# Tuning an antibody Fv against a helix-turn-helix regulator

The starting design is an antibody Fv modelled against a helix-turn-helix transcriptional regulator from Gammaproteobacteria.

Target: MVHISFSRNFKSANGISFNTWLINARLNQSLELLESTNLAVTEVSEKAGFSSEQIYRKHFVQKYGIAPKAWKKMFKSKSTR

Starting design: VH: QVQLVQSGAEVKKPGSSVKVSCKASGGTFSEYAISWVRQAPGQGLEWMGGIILKYDVTNYAQKFQGRVTITADESTSTAYMELSSLRSEDTAVYYCARGLESGQPWAFGYWGRGTLVTVSS VL: DIQMTQSPSTLSASVGDRVTITCRASEGIRFFLAWYQQKPGKAPKLLIYKASSLESGVPSRFSGSRSGTEFTLTISSLQPDDFATYYCQQNLPVPLTFGGGTKVEIK

Here is the predicted structure of the unmutated complex.
Amino acid sequence: MVHISFSRNFKSANGISFNTWLINARLNQSLELLESTNLAVTEVSEKAGFSSEQIYRKHFVQKYGIAPKAWKKMFKSKSTR
Amino acid sequence: QVQLVQSGAEVKKPGSSVKVSCKASGGTFSEYAISWVRQAPGQGLEWMGGIILKYDVTNYAQKFQGRVTITADESTSTAYMELSSLRSEDTAVYYCARGLESGQPWAFGYWGRGTLVTVSS
Amino acid sequence: DIQMTQSPSTLSASVGDRVTITCRASEGIRFFLAWYQQKPGKAPKLLIYKASSLESGVPSRFSGSRSGTEFTLTISSLQPDDFATYYCQQNLPVPLTFGGGTKVEIK
């Protein structure tokens, strides 16, 4: 008898792996921090639960197509073109 | 002023590849996102992927993953899109587009005129 | 991937009408929404970015708004130059996705 694993059940129920879901949740947390605080990108990555700023930046750019620092700049000033 | 000049129309056979170029002028080439968007006859707009040289990031729409390669050459300010294993369904106008200045890299303020790629036997 | 559900697909209107086009995102995209106008044989033209910011050179009769995941493009008084196809586009996260388009035709 094969026991159903957490990872297989999670993917079946949610349509994505747990690791992907967790990365997405951490990225969403980091957006809130960038918008609501003046924290440096290093501090944002730590508070969002990433093991390093390098890992945070890579996932952030991969998902959002823009660096966290550029995102932060966009939210602190109105876009002018 | 920003201009995007694309290579000319192409007629291709099924199974072959096409490489479309997009030469950008104005601004610092590596700082902006360059994307490729296609439109089949009578159809809507479809994002294929894009590149930002400054961050060494290339992203592809899942539909095209494995068939599309997007590259750029900073020295010539030219982006390229290569689509392989062509089918008749790939007949479309292929646009390059550039994001706005800082703050909105994926809002496409600048567009090339498009390159018609026709795939027929 | 985020789906953008755009409605209506076709809209018939007269010059002077108030025209409203709607896009709904399948999940939250904040203000990362752009609107484009496209005329036959031409590349799309950016009208609105950041959901409500008017692109330079775009007439003030165009406006954009957001309520949650629903986004609206409004043309306050339709002009002859405004008969075209309009597309919404979510531009965060990647991959970027377009709505299916709304063709605005003369009544």

Binder residues carry the label VH or VL and are numbered sequentially along each chain. All structures and changes in binding here come from computation rather than measurement.

The VL loops cover the target's helical residues Lys63, Tyr64, Trp71, Met74 and Phe75, with VL Arg30 forming a salt bridge to target Glu35. The VH loops lie along the target from Val61 to Ala67. This design is our first lead.

1. VH Gly103 grazes target Met74, while VL Leu92 rests against target Tyr64 and Trp71. Does combining VH p.Gly103Ile with VL p.Leu92Asp retain, exceed or fall short of the starting design's binding? Prediction: it falls short. No reliable pose emerges. Burying a charge against aromatic rings is probably costly, though either swap could be responsible.

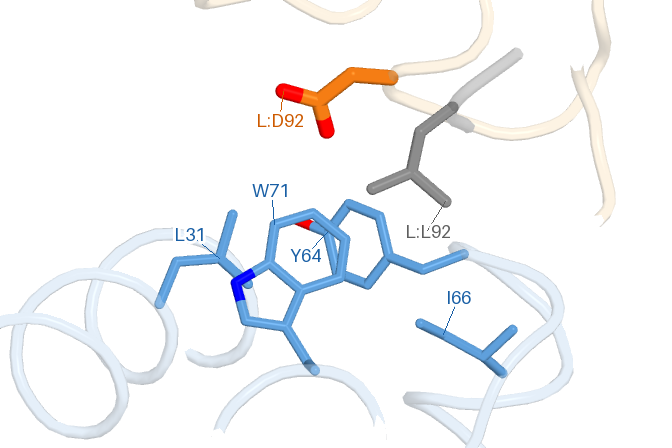
VL p.Leu92Asp beside target Leu31, Tyr64, Ile66 and Trp71, with the old side chain gray, the new one orange and target residues blue. The close-ups each come from a single predicted structure, whose polar contacts are dashed; the text counts only contacts that most of the models share.

2. VH p.Gly103Met replaces the same glycine, at the edge of target Met74. Is this swap neutral for binding? Prediction: yes, about neutral. Methionine reaches target Ala70, Lys73 and Met74, and further contacts appear in CDR-H2. The added packing may only offset the cost of ordering a flexible side chain, and the lead stays unchanged.

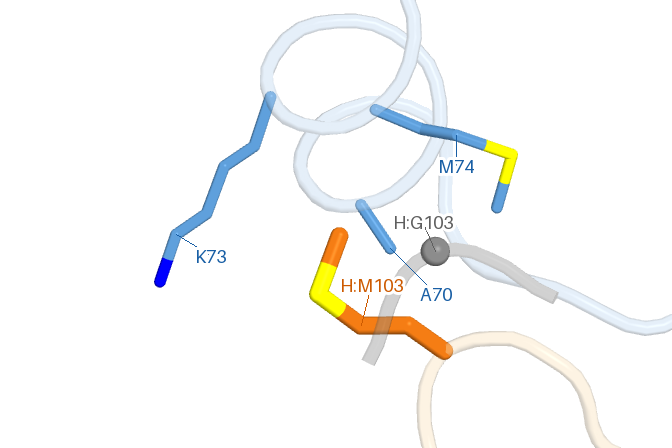
VH p.Gly103Met with target Ala70, Lys73 and Met74.

3. VL Pro93, in CDR-L3, sits against target Lys63 and Tyr64. Does VL p.Pro93Val improve, impair or maintain binding? Prediction: it likely improves it greatly, and this variant becomes the current lead. Valine keeps the same neighbours, but the pose shifts: VH Tyr55 reaches target Met74, VH Val57 moves from target Val61 to Ile66, and VH Asn59 hydrogen-bonds to the backbone of target Gly65. Removing proline's ring may let the loop settle while keeping a nonpolar contact.

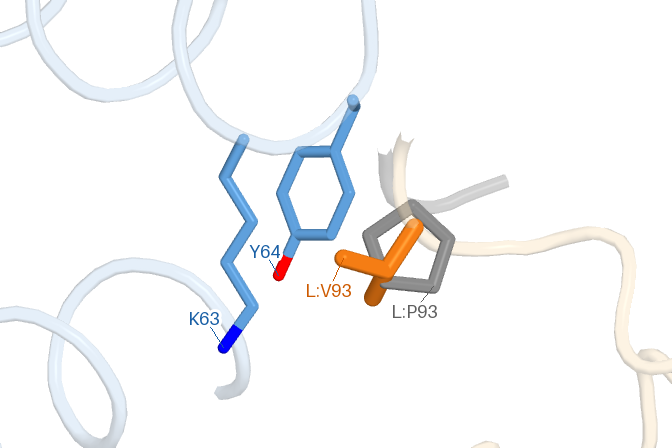
VL p.Pro93Val with target Lys63 and Tyr64.

4. In the current lead, VL Arg30 touches target Leu31 and pairs with Glu35, while VL Val93 meets target Lys63 and Tyr64. Would VL p.Arg30Phe with VL p.Val93Glu give us a better hit? Prediction: no, a large setback. Phenylalanine contacts target Asn28 and Leu31 but cannot form a salt bridge. The new glutamate pairs with target Lys63, while VL Glu27 loses its own bridge to that lysine. The pair thus seems to sacrifice one charge interaction and merely trade another.

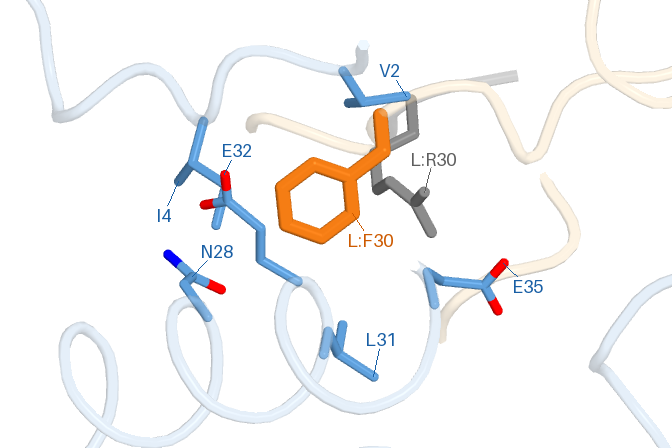
VL p.Arg30Phe with target Asn28, Leu31, Glu32 and Glu35.

5. VH Pro105 touches target Met74, and VL Val94 makes a backbone-to-backbone hydrogen bond with target Lys63. Does VH p.Pro105Leu plus VL p.Val94Ile match, beat or trail the current lead? Prediction: it roughly matches it, so neither swap is kept. Both interactions survive, plausibly because the replacements are still aliphatic. Isoleucine adds contact with target Gly65, while VH Tyr55 slips off target Met74.

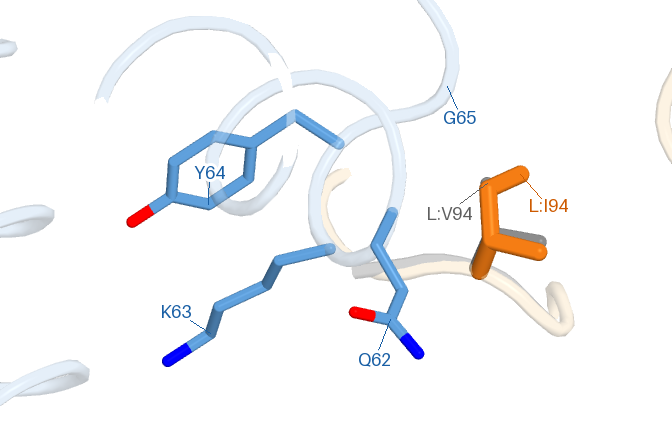
VL p.Val94Ile with target Gln62, Lys63, Tyr64 and Gly65.

6. VH Tyr55, in CDR-H2, lies across target Ala70, Lys73 and Met74. Does VH p.Tyr55Arg leave binding as it is? Prediction: no, it is strongly detrimental. Arginine finds no lasting contact, and both the grip of VH Val57 and the VL Glu27 salt bridge disappear. A flat ring probably suits this helix face better than a positive charge next to a lysine.

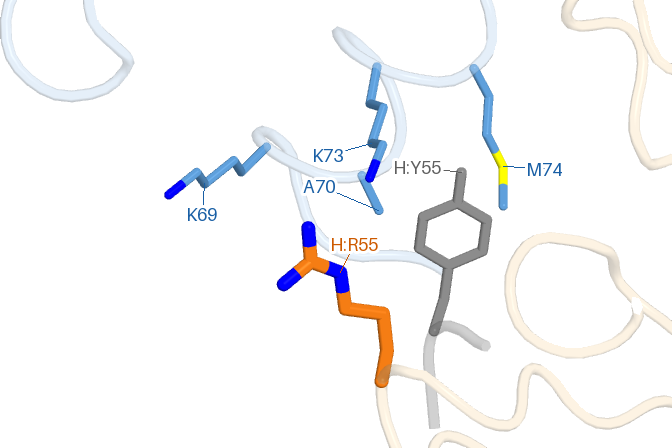
VH p.Tyr55Arg with target Lys69, Ala70, Lys73 and Met74.

7. VH Asn59 sits on target Gly65 and hydrogen-bonds to its backbone, while VH Gly103 skims target Met74 and Phe75. How does VH p.Asn59Ser with VH p.Gly103Met affect binding? Prediction: it likely impairs it. In a different pose, serine bonds to the backbone of target Gln62, and methionine meets target Ala70 and Met74. Suspicion falls on the shorter serine, although methionine was neutral only in an earlier lead.

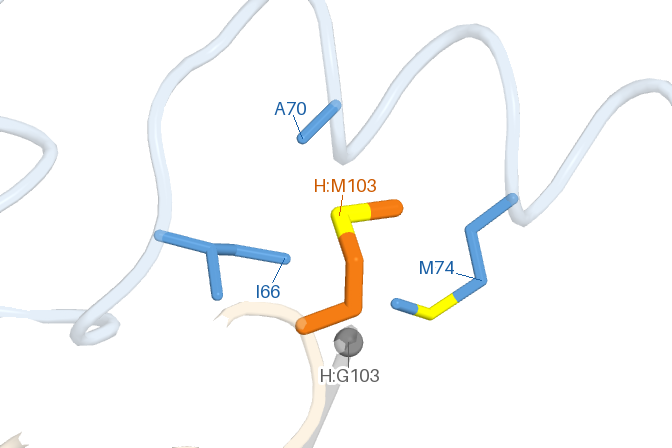
VH p.Gly103Met with target Ile66, Ala70 and Met74, the old binder laid onto the new pose.

8. VH p.Gly103Tyr puts a ring where glycine only brushes target Met74 and Phe75. Would it improve our hit? Prediction: no, a setback. Tyrosine contacts target Lys78 instead, and the salt bridge from VL Glu27 to target Lys63 is lost. A rigid ring may fit less easily here than a pliable methionine.

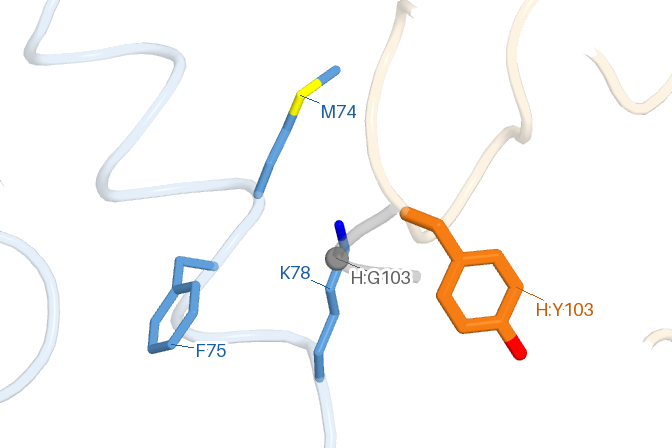
VH p.Gly103Tyr with target Met74, Phe75 and Lys78.

9. VL Leu92 nestles among target Leu31, Tyr64 and Trp71. Does VL p.Leu92Trp keep, surpass or fall short of the current lead's binding? Prediction: it falls far short. The complex cannot be placed with confidence. Tryptophan is probably too bulky; taken with the aspartate variant, this suggests a pocket selective for both size and nonpolar character.

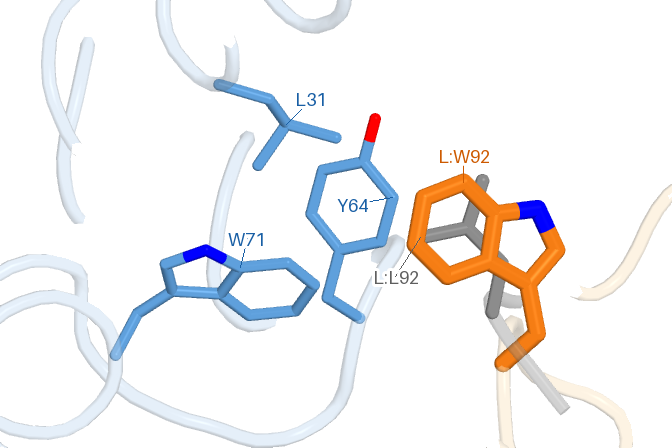
VL p.Leu92Trp with target Leu31, Tyr64 and Trp71.

10. VH Gly103 borders target Met74 and Phe75, and VL Arg30 engages target Leu31 and Glu35. Is VH p.Gly103Phe with VL p.Arg30Thr a neutral change? Prediction: no, it is very detrimental. Phenylalanine scarcely reaches target Met74, threonine makes no stable contact, and CDR-H2 loosens. The lost salt bridge and an awkward ring could both contribute.

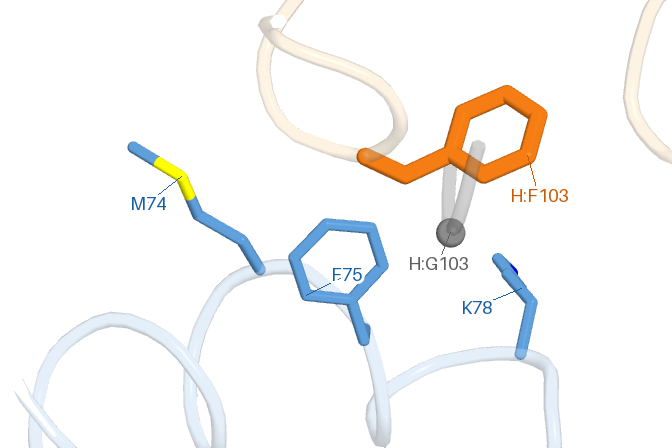
VH p.Gly103Phe with target Met74, Phe75 and Lys78.

11. VH Tyr55 covers target Ala70, Lys73 and Met74, while VL Arg30 bridges to target Glu35 beside Leu31. Does VH p.Tyr55Asn with VL p.Arg30Leu help, hurt or maintain binding? Prediction: it likely hurts badly. No dependable pose is found. Removing both a ring and a charge fits the earlier losses at these positions, but the two effects cannot be separated.

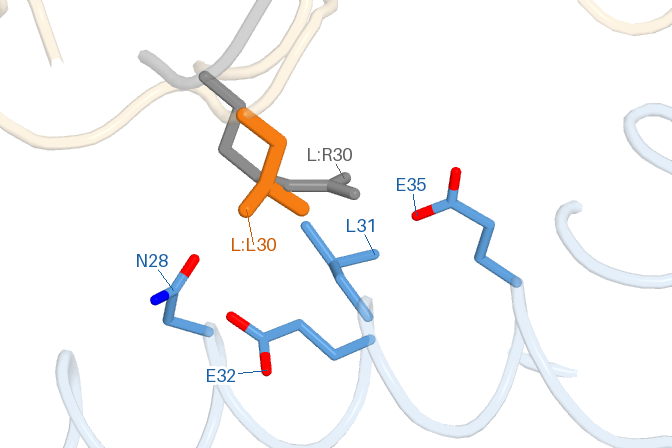
VL p.Arg30Leu with target Asn28, Leu31, Glu32 and Glu35.

12. VH Glu101 has no consistent partner, and VL Phe32 leans on target Trp71 and Phe75. Would VH p.Glu101Asp with VL p.Phe32Trp make a better hit? Prediction: yes, an improvement, and both swaps enter the current lead. Aspartate reaches target Ser79, tryptophan rests on target Trp71, and VH Trp106 gains contact with target Ile66. The shorter acid may suit the target's polar loop and the broader ring its aromatic patch, but neither is tested alone.

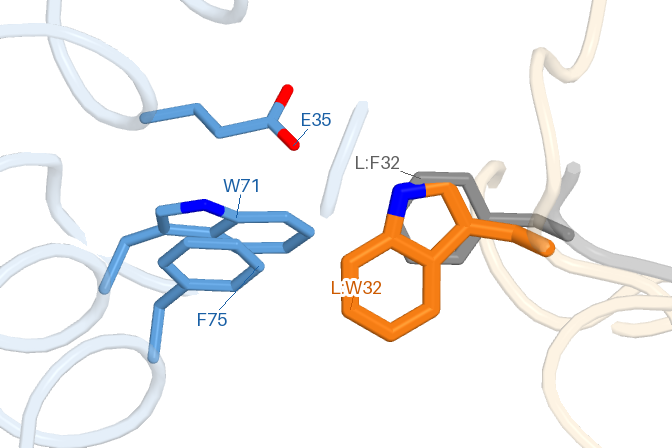
VL p.Phe32Trp with target Glu35, Trp71 and Phe75.

13. VH Trp106, in CDR-H3, now presses against target Ile66. Does VH p.Trp106His retain, exceed or fall below the current lead's binding? Prediction: it falls far below. Histidine hydrogen-bonds to the backbone of target Tyr64 and Gly65, but VH Val57 leaves target Ile66 and VH Tyr55 leaves target Lys73 and Met74. The new polar bonds apparently cannot replace a large hydrophobic ring.

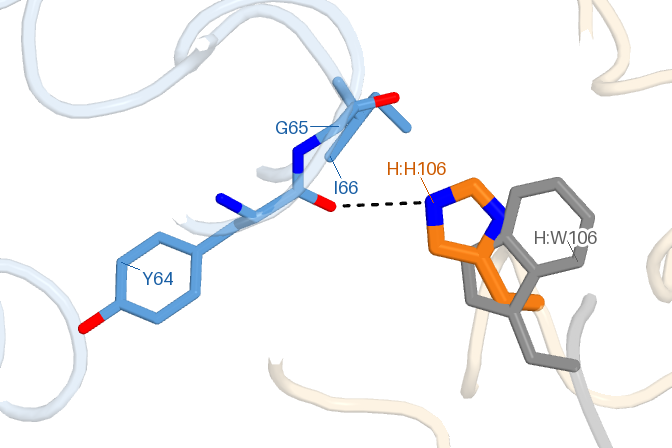
VH p.Trp106His with target Tyr64, Gly65 and Ile66.

14. VH Ser102 hydrogen-bonds to target Ser77, and VL Phe31 lies against target Glu35. Is VH p.Ser102Val with VL p.Phe31Tyr neutral for binding? Prediction: no, it is beneficial, and this variant becomes the current lead. Valine trades the hydrogen bond for nonpolar contact with target Met74. Tyrosine keeps the ring contact and adds a hydrogen bond to target Glu35, while VL Arg30 gains a salt bridge to target Glu32. Each new side chain seems well matched to its partner, so either could account for the gain.

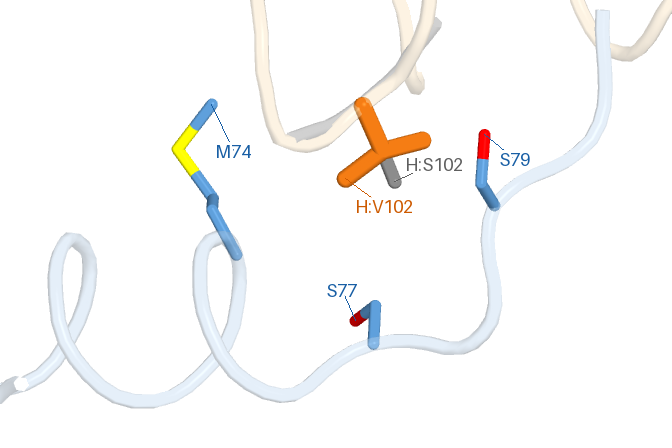
VH p.Ser102Val with target Met74, Ser77 and Ser79.

15. VH Pro105 still abuts target Met74. Does VH p.Pro105Tyr strengthen, weaken or maintain binding? Prediction: it likely weakens it. Tyrosine keeps that contact and VH Asp101 gains hydrogen bonding to target Thr80, but VH Val102 loses target Met74 and VH Trp106 loses target Ile66. The ring may crowd its neighbours more than the smaller leucine does.

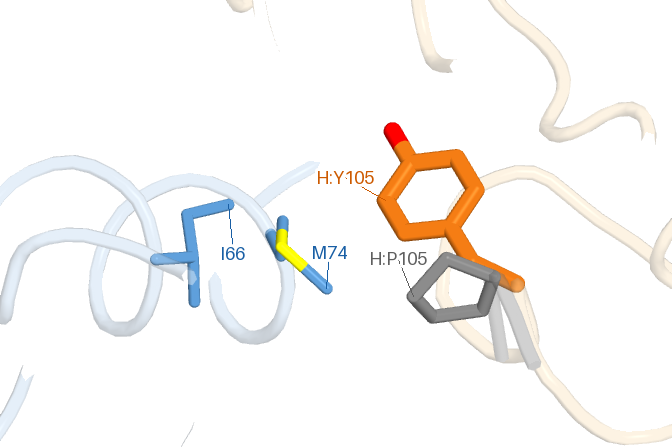
VH p.Pro105Tyr with target Ile66 and Met74.

16. VH Val57 contacts target Ile66, and framework residue VL Tyr49 just brushes target Arg81. Would VH p.Val57Ser with VL p.Tyr49Asp improve on the current lead? Prediction: no, a setback. Serine hydrogen-bonds to the backbone of target Gly65, and aspartate forms no lasting pair with the arginine. Lost nonpolar packing is a plausible cause, though the framework swap may also matter.

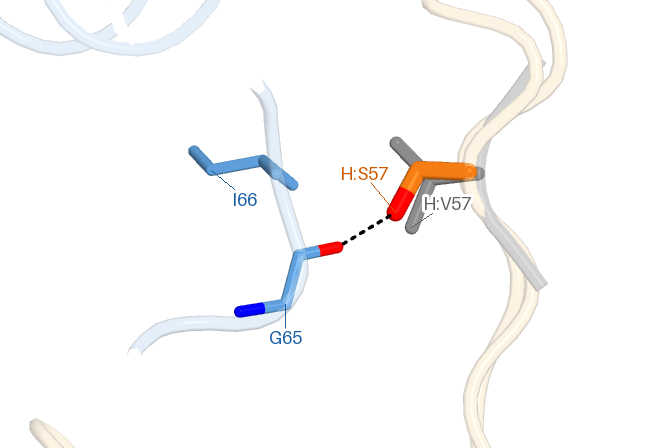
VH p.Val57Ser with target Gly65 and Ile66.

The best design overall is variant 14, carrying VH p.Glu101Asp and p.Ser102Val with VL p.Phe31Tyr, p.Phe32Trp and p.Pro93Val. It is predicted to bind far better than the start, with a confidently modelled interface.

Final design: VH: QVQLVQSGAEVKKPGSSVKVSCKASGGTFSEYAISWVRQAPGQGLEWMGGIILKYDVTNYAQKFQGRVTITADESTSTAYMELSSLRSEDTAVYYCARGLDVGQPWAFGYWGRGTLVTVSS VL: DIQMTQSPSTLSASVGDRVTITCRASEGIRYWLAWYQQKPGKAPKLLIYKASSLESGVPSRFSGSRSGTEFTLTISSLQPDDFATYYCQQNLVVPLTFGGGTKVEIK

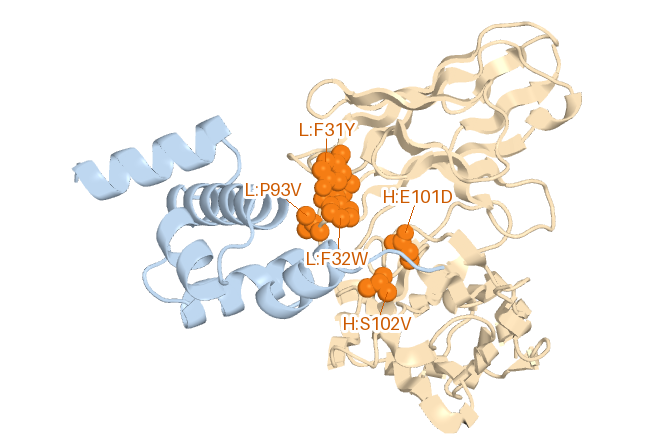
The final complex, with the target pale blue, the binder pale orange and side chains that differ from the start as orange spheres.

So what does this target want? The predictions favor nonpolar coverage at the centre: leucine at VL 92 against target Leu31, Tyr64 and Trp71, valine at VL 93 beside it, and an aromatic at VL 32 over target Trp71 and Phe75. VH Tyr55, Val102 and Pro105 gather around target Met74, while VH Val57 and Trp106 hold target Ile66.

Around that centre, they favor matched polar partners: VL Arg30 and Tyr31 for the target's acidic Glu32 and Glu35 patch, VL Glu27 for target Lys63, VH Asn59 for the backbone of target Gly65, and VH Asp101 for target Ser79. Several of these preferences rest on paired swaps or modelled contacts alone.

The predictions argue against bulk or charge at VL 92, rings at VH 103 and 105, losing the arginine at VL 30, and giving up the large aromatics at VH 55 and 106, even in exchange for new hydrogen bonds.